User: An arginine stands beside a patch of valines on this target, an anti-anti-sigma factor from Streptosporangiales. What suits that surface?

Target sequence: MTLLSIAIHPFHGFCLVRLAGDLAGDTREPWARTVDGDLLGSGRSRIVVDAARLGFCDLSGLRALMASQRRAEGMGGALRLIGVQGALARLIVVAQVVDQFPPYSGLAHASSWPRPP

Starting 91-residue minibinder: SDTLPEFIKKGQKLIKSLKNSFVAAYDSGKGHLSLKTSKKFLKKFKKYIKKAKARKDRKTAKGKDILKKLKAAYLYVLILYKEEKKAEANA

Model: The structures here are computed, and each change in binding reflects how a model rates that mutant's predicted interface, with nothing measured. Binder helices 1 and 3 meet the target around its R90, V93, V94 and V98. Every swap is in the binder and is judged against the template, the best design so far.

User: L75 in helix 3 rests on target P103. What does L75Y do?

Model: The mutant comes out behind in the prediction. Tyrosine still meets P103, so its ring adds bulk without finding a new partner.

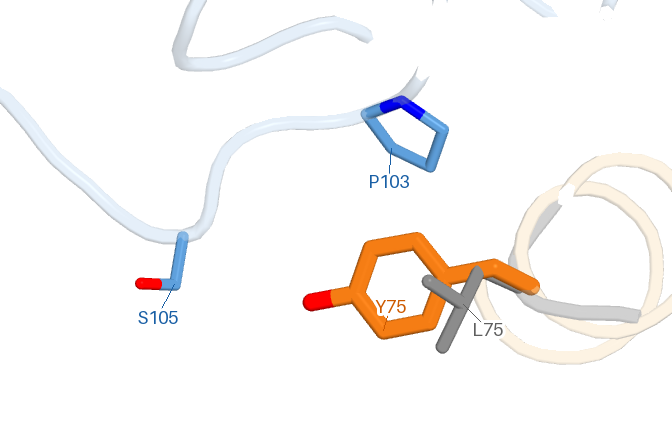
L75Y near target P103 and S105, with the old side chain gray, the new one orange and target residues blue. Throughout, dashed lines are the polar contacts of just the one model drawn; some don't hold up in repeat predictions, and the text doesn't count them.

User: What about L75W with Y76I? L75 touches target P103, while Y76 nestles among target V84, A89, I92, V93, V98 and P103 and hydrogen-bonds to the F101 backbone.

Model: The pair is far less likely to bind, by the model, which cannot place it reliably. Isoleucine lacks tyrosine's reach and hydroxyl, though the bulky tryptophan may share the blame.

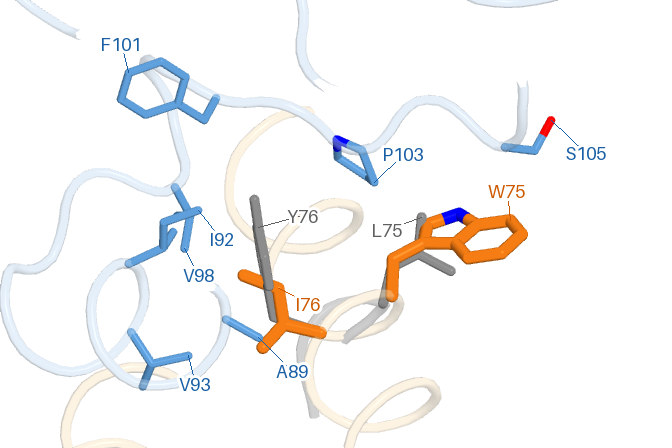
Y76I and L75W near target I92, V93, F101 and P103.

User: L18 in helix 1 contacts target V93, and E83 in helix 3 touches target Q85 and hydrogen-bonds to the G86 backbone. How do L18Y and E83I fare together?

Model: They fall far behind in the prediction, with no dependable pose. Isoleucine cannot make that hydrogen bond, and tyrosine may crowd V93.

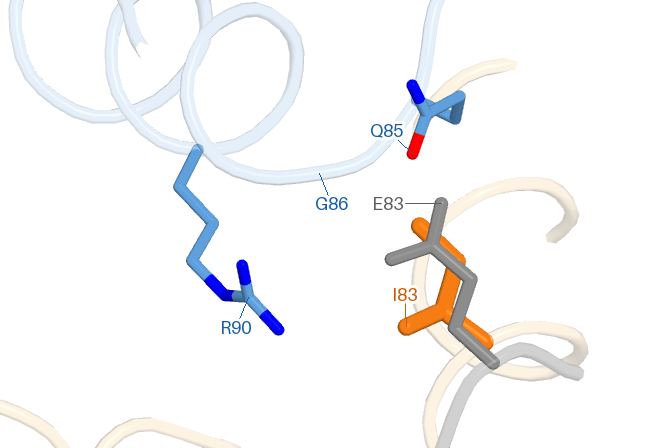
E83I near target Q85, G86 and R90.

User: F22 in helix 1 lies across target R90, V93 and V94. And F22V?

Model: This mutant is far more likely to bind, by the model, and becomes the template. V22 touches V94, binder K68 gains target D99, and binder L80 eases away from target A89 and R90. Perhaps the smaller side chain lets the helices settle better, though the contacts alone don't explain so large a gain.

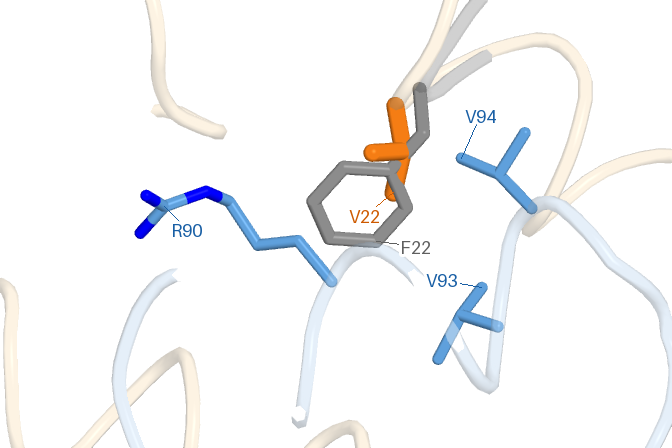
F22V near target R90, V93 and V94.

User: Suppose K19I joins E83Q. K19 lies along target V94 and Q96, and E83 meets target Q85 and G86.

Model: The prediction puts the mutant far behind and leaves its placement uncertain. Glutamine can still hydrogen-bond but has no charge, while isoleucine lacks lysine's long, flexible reach. Either could matter.

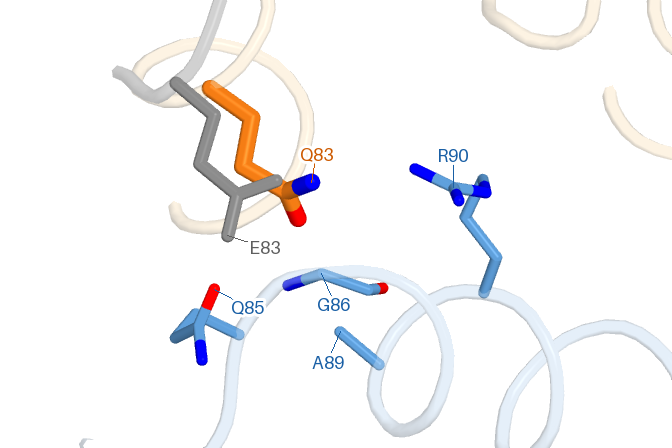
E83Q near target Q85, G86, A89 and R90.

User: In helix 1, L18 touches target V93 and V23 touches target V94. What happens with L18G and V23L?

Model: Binding becomes much less likely, by the model. L23 keeps V94 and binder L80 regains target A89 and R90, but G18 has no lasting contact, and binder K19 and V22 lose theirs. Glycine removes a hydrophobic side chain and tends to loosen helices, which may contribute.

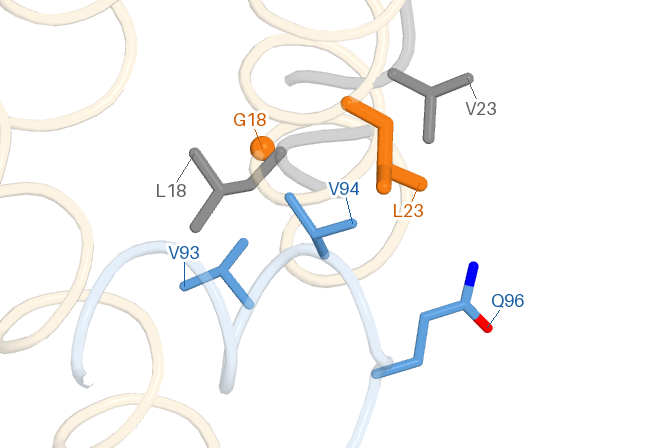
V23L and L18G near target V93, V94 and Q96, with the old binder laid onto the new pose.

User: Y76 fills the hollow around target I92 and bonds to the F101 backbone. How does Y76H do alone?

Model: It comes out far behind in the prediction, without a trustworthy pose. Histidine is shorter and more polar, so, like isoleucine, it probably cannot both fill the hollow and reach that backbone.

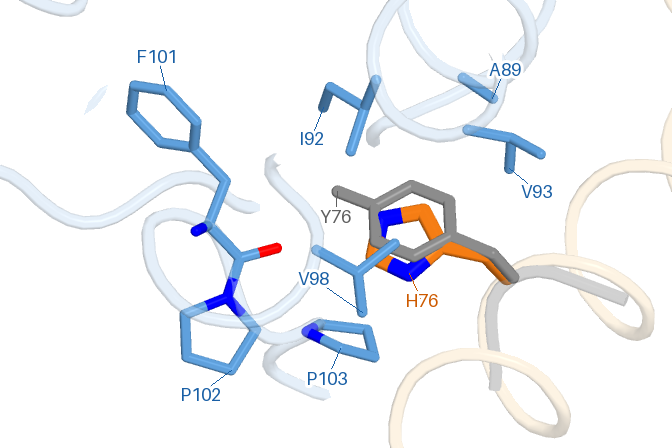
Y76H near target I92, V93, V98 and F101.

User: A73 in helix 3 only grazes target V98. What about A73R?

Model: That mutant is less likely to bind, by the model. R73 leans on V98 and forms a salt bridge with target D99, while binder Y26 and L80 gain contacts. However, binder L18, K19 and V23 lose their hold on target V93 or V94, suggesting that the long side chain shifts the binder at helix 1's expense.

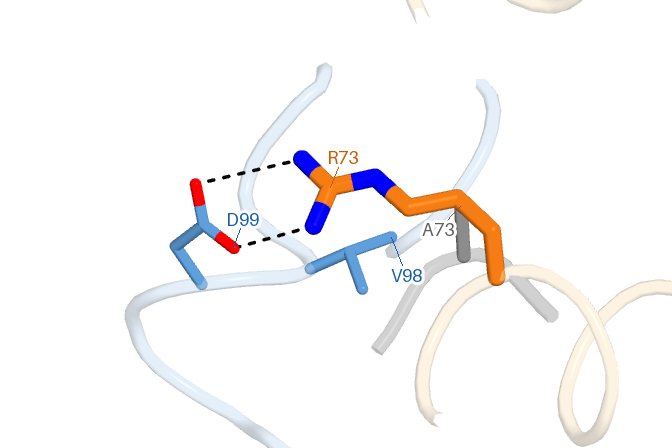
A73R near target V98 and D99.

User: Q12 in helix 1 has no regular target partner. Does Q12E matter?

Model: The prediction is about level, so Q12 stays. Glutamate finds no partner either, and binder K68 slips off target D99 at no evident cost.

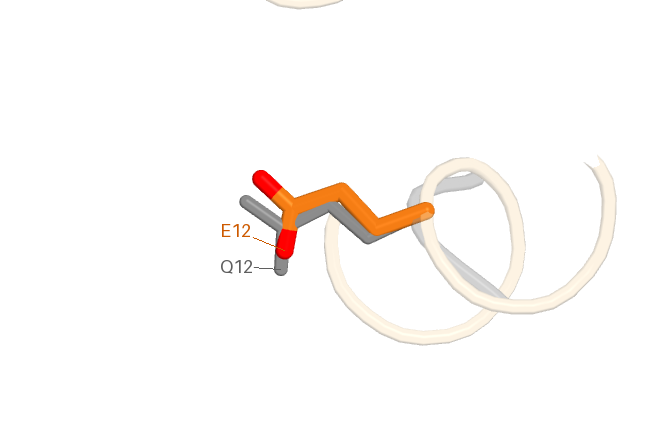
Q12E, with no target residue close enough to draw.

User: L80 in helix 3 brushes target A89 and R90, and E83 bonds to target G86. What of L80A with E83L?

Model: The model finds this mutant far less likely to bind and gives it no reliable position. Alanine offers less hydrophobic surface, and leucine cannot replace glutamate's hydrogen bond, so both are suspects.

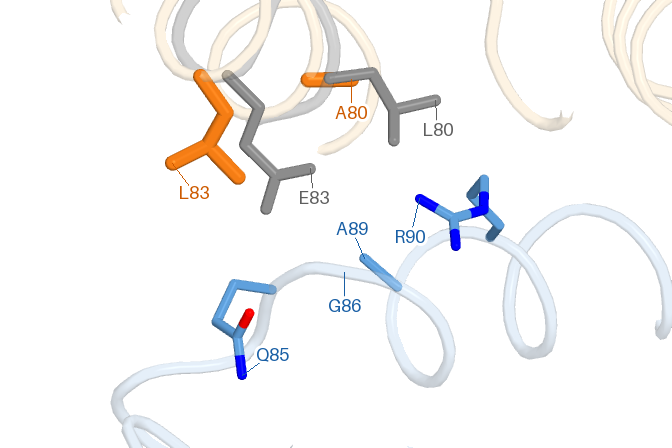
E83L and L80A near target Q85, G86, A89 and R90, with the mutant laid onto the earlier design's pose.

User: And V22A with L80V? V22 rests on target V94, and L80 skims target A89 and R90.

Model: Together they land far behind in the prediction, with the pose in doubt. Trimming both side chains may leave too little hydrophobic surface against the target.

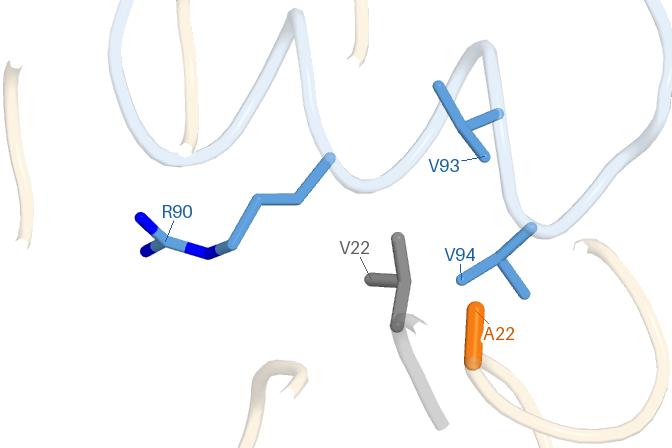
V22A near target R90, V93 and V94.

User: I15 in helix 1 just reaches target Q96, and L80 lightly touches target A89 and R90. What do I15L and L80F give?

Model: The mutant comes out ahead in the prediction, and both swaps enter the template. L15 has no persistent contact, while F80 covers target A89, R90 and V93. R90 also gains a hydrogen bond from the binder's G31 backbone and a salt bridge with E83. The ring plausibly fills space that leucine leaves open, though neither swap is tested alone.

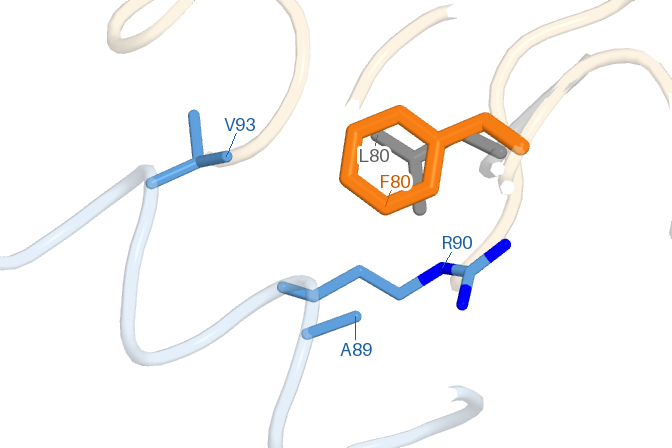
L80F near target A89, R90 and V93.

User: K19 contacts target V94 and Q96, and K68 in helix 3 contacts target D99. How about K19Y with K68E?

Model: By the model, binding is less likely. Y19 trades V94 for V93 while keeping Q96, and E68 leaves the target, possibly repelled by D99. Binder V22 shifts from target R90 toward V93, and E83 loses its salt bridge. Either swap could drive that rearrangement.

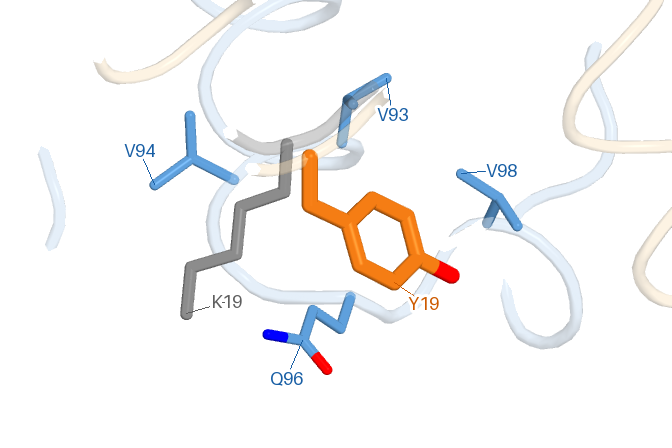
K19Y near target V93, V94, Q96 and V98.

User: H32, in a binder loop, grazes target R90. What does H32L change?

Model: Next to nothing in the prediction, and the template stands. Leucine touches R90 just as lightly, so this side chain seems peripheral.

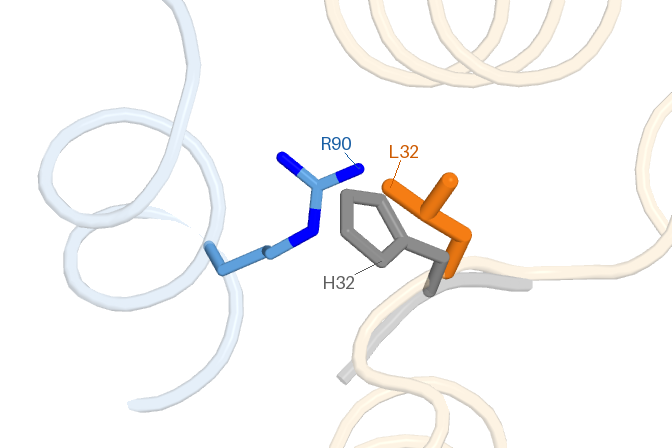
H32L near target R90.

User: What if H32L, at that light R90 contact, comes with Y26M? Y26 in helix 1 has no consistent partner.

Model: The mutant is about as likely to bind as the template, by the model, and neither swap is kept. M26 skims target R90 and V94, L32 still brushes R90, and binder V22 adds target V93. These contacts are apparently too marginal to matter.

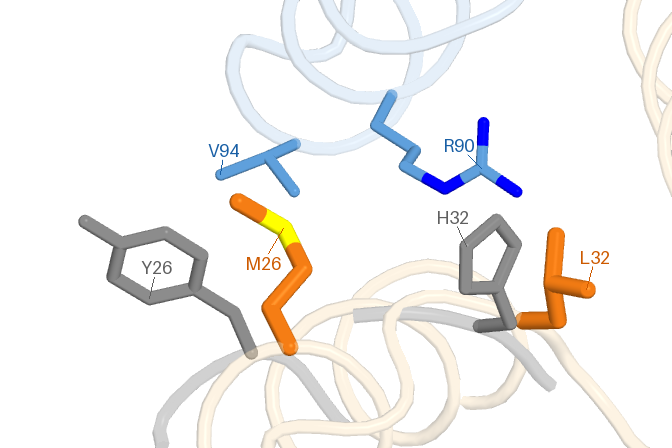
Y26M and H32L near target R90 and V94.

User: R58 sits in a binder loop without a lasting target contact. And R58K?

Model: It comes out roughly even in the prediction, so R58 remains. Lysine preserves the charge and likewise stays off the target.

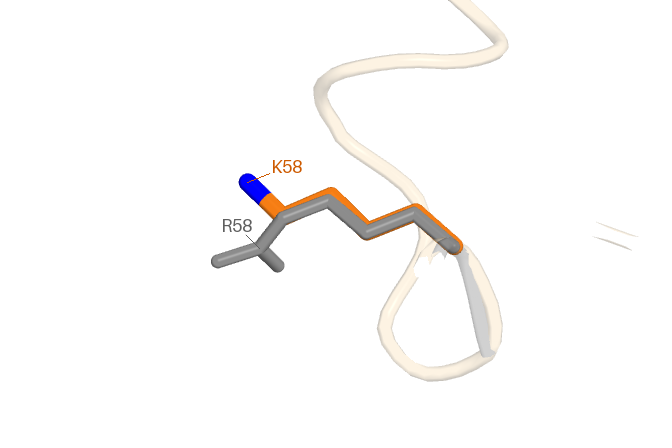
R58K, with no target residue near enough to show.

User: I79 in helix 3 rests on target P103, while E83 bonds to the target's G86 backbone and pairs with R90. How do I79W and E83Y fare?

Model: They are far less likely to bind, by the model, and no convincing pose emerges. Tyrosine cannot form the salt bridge, and tryptophan may be too large beside P103.

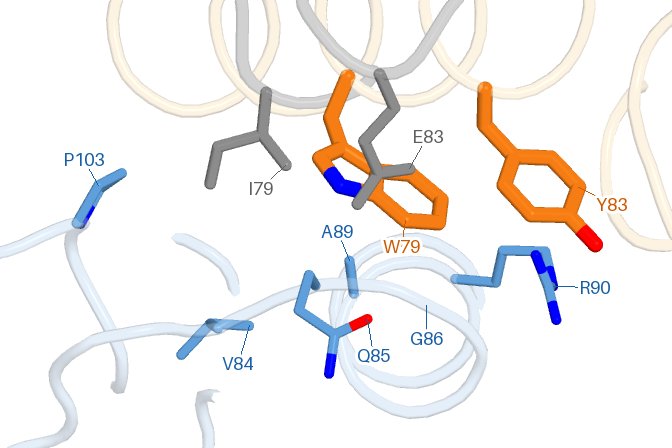
I79W and E83Y near target Q85, G86, R90 and P103.

User: Which design is best overall?

Model: The one carrying I15L, F22V and L80F, which comes out far ahead of the start in the prediction, with a confidently modelled interface.

Final sequence: SDTLPEFIKKGQKLLKSLKNSVVAAYDSGKGHLSLKTSKKFLKKFKKYIKKAKARKDRKTAKGKDILKKLKAAYLYVLIFYKEEKKAEANA

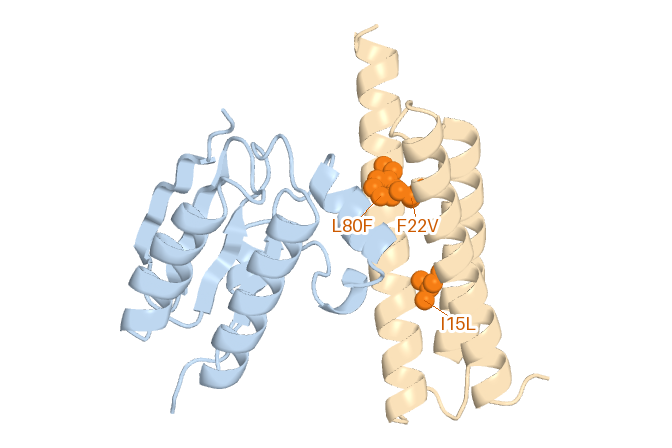
The final complex, target pale blue and binder pale orange, with side chains that differ from the start as orange spheres.

User: So what does this target want from a binder?

Model: The predictions favor tyrosine at binder position 76, filling the hydrophobic hollow and bonding to the target's F101 backbone. They prefer valine to phenylalanine at 22, and support phenylalanine at 80 over target A89, R90 and V93, though that swap arrives with I15L. Glutamate at 83 suits target G86 and R90. Every mutant replacing it falls far behind, but each carries a second swap.

The predictions also favor keeping binder L18, K19 and V23 against target V93 and V94, and medium aliphatic side chains at 75 and 79 against target P103. They discourage big rings at those two positions, shrinking 22 and 80 together, and reaching for target D99 with arginine at 73. Binder positions 12, 26, 32 and 58 tolerate the swaps tried.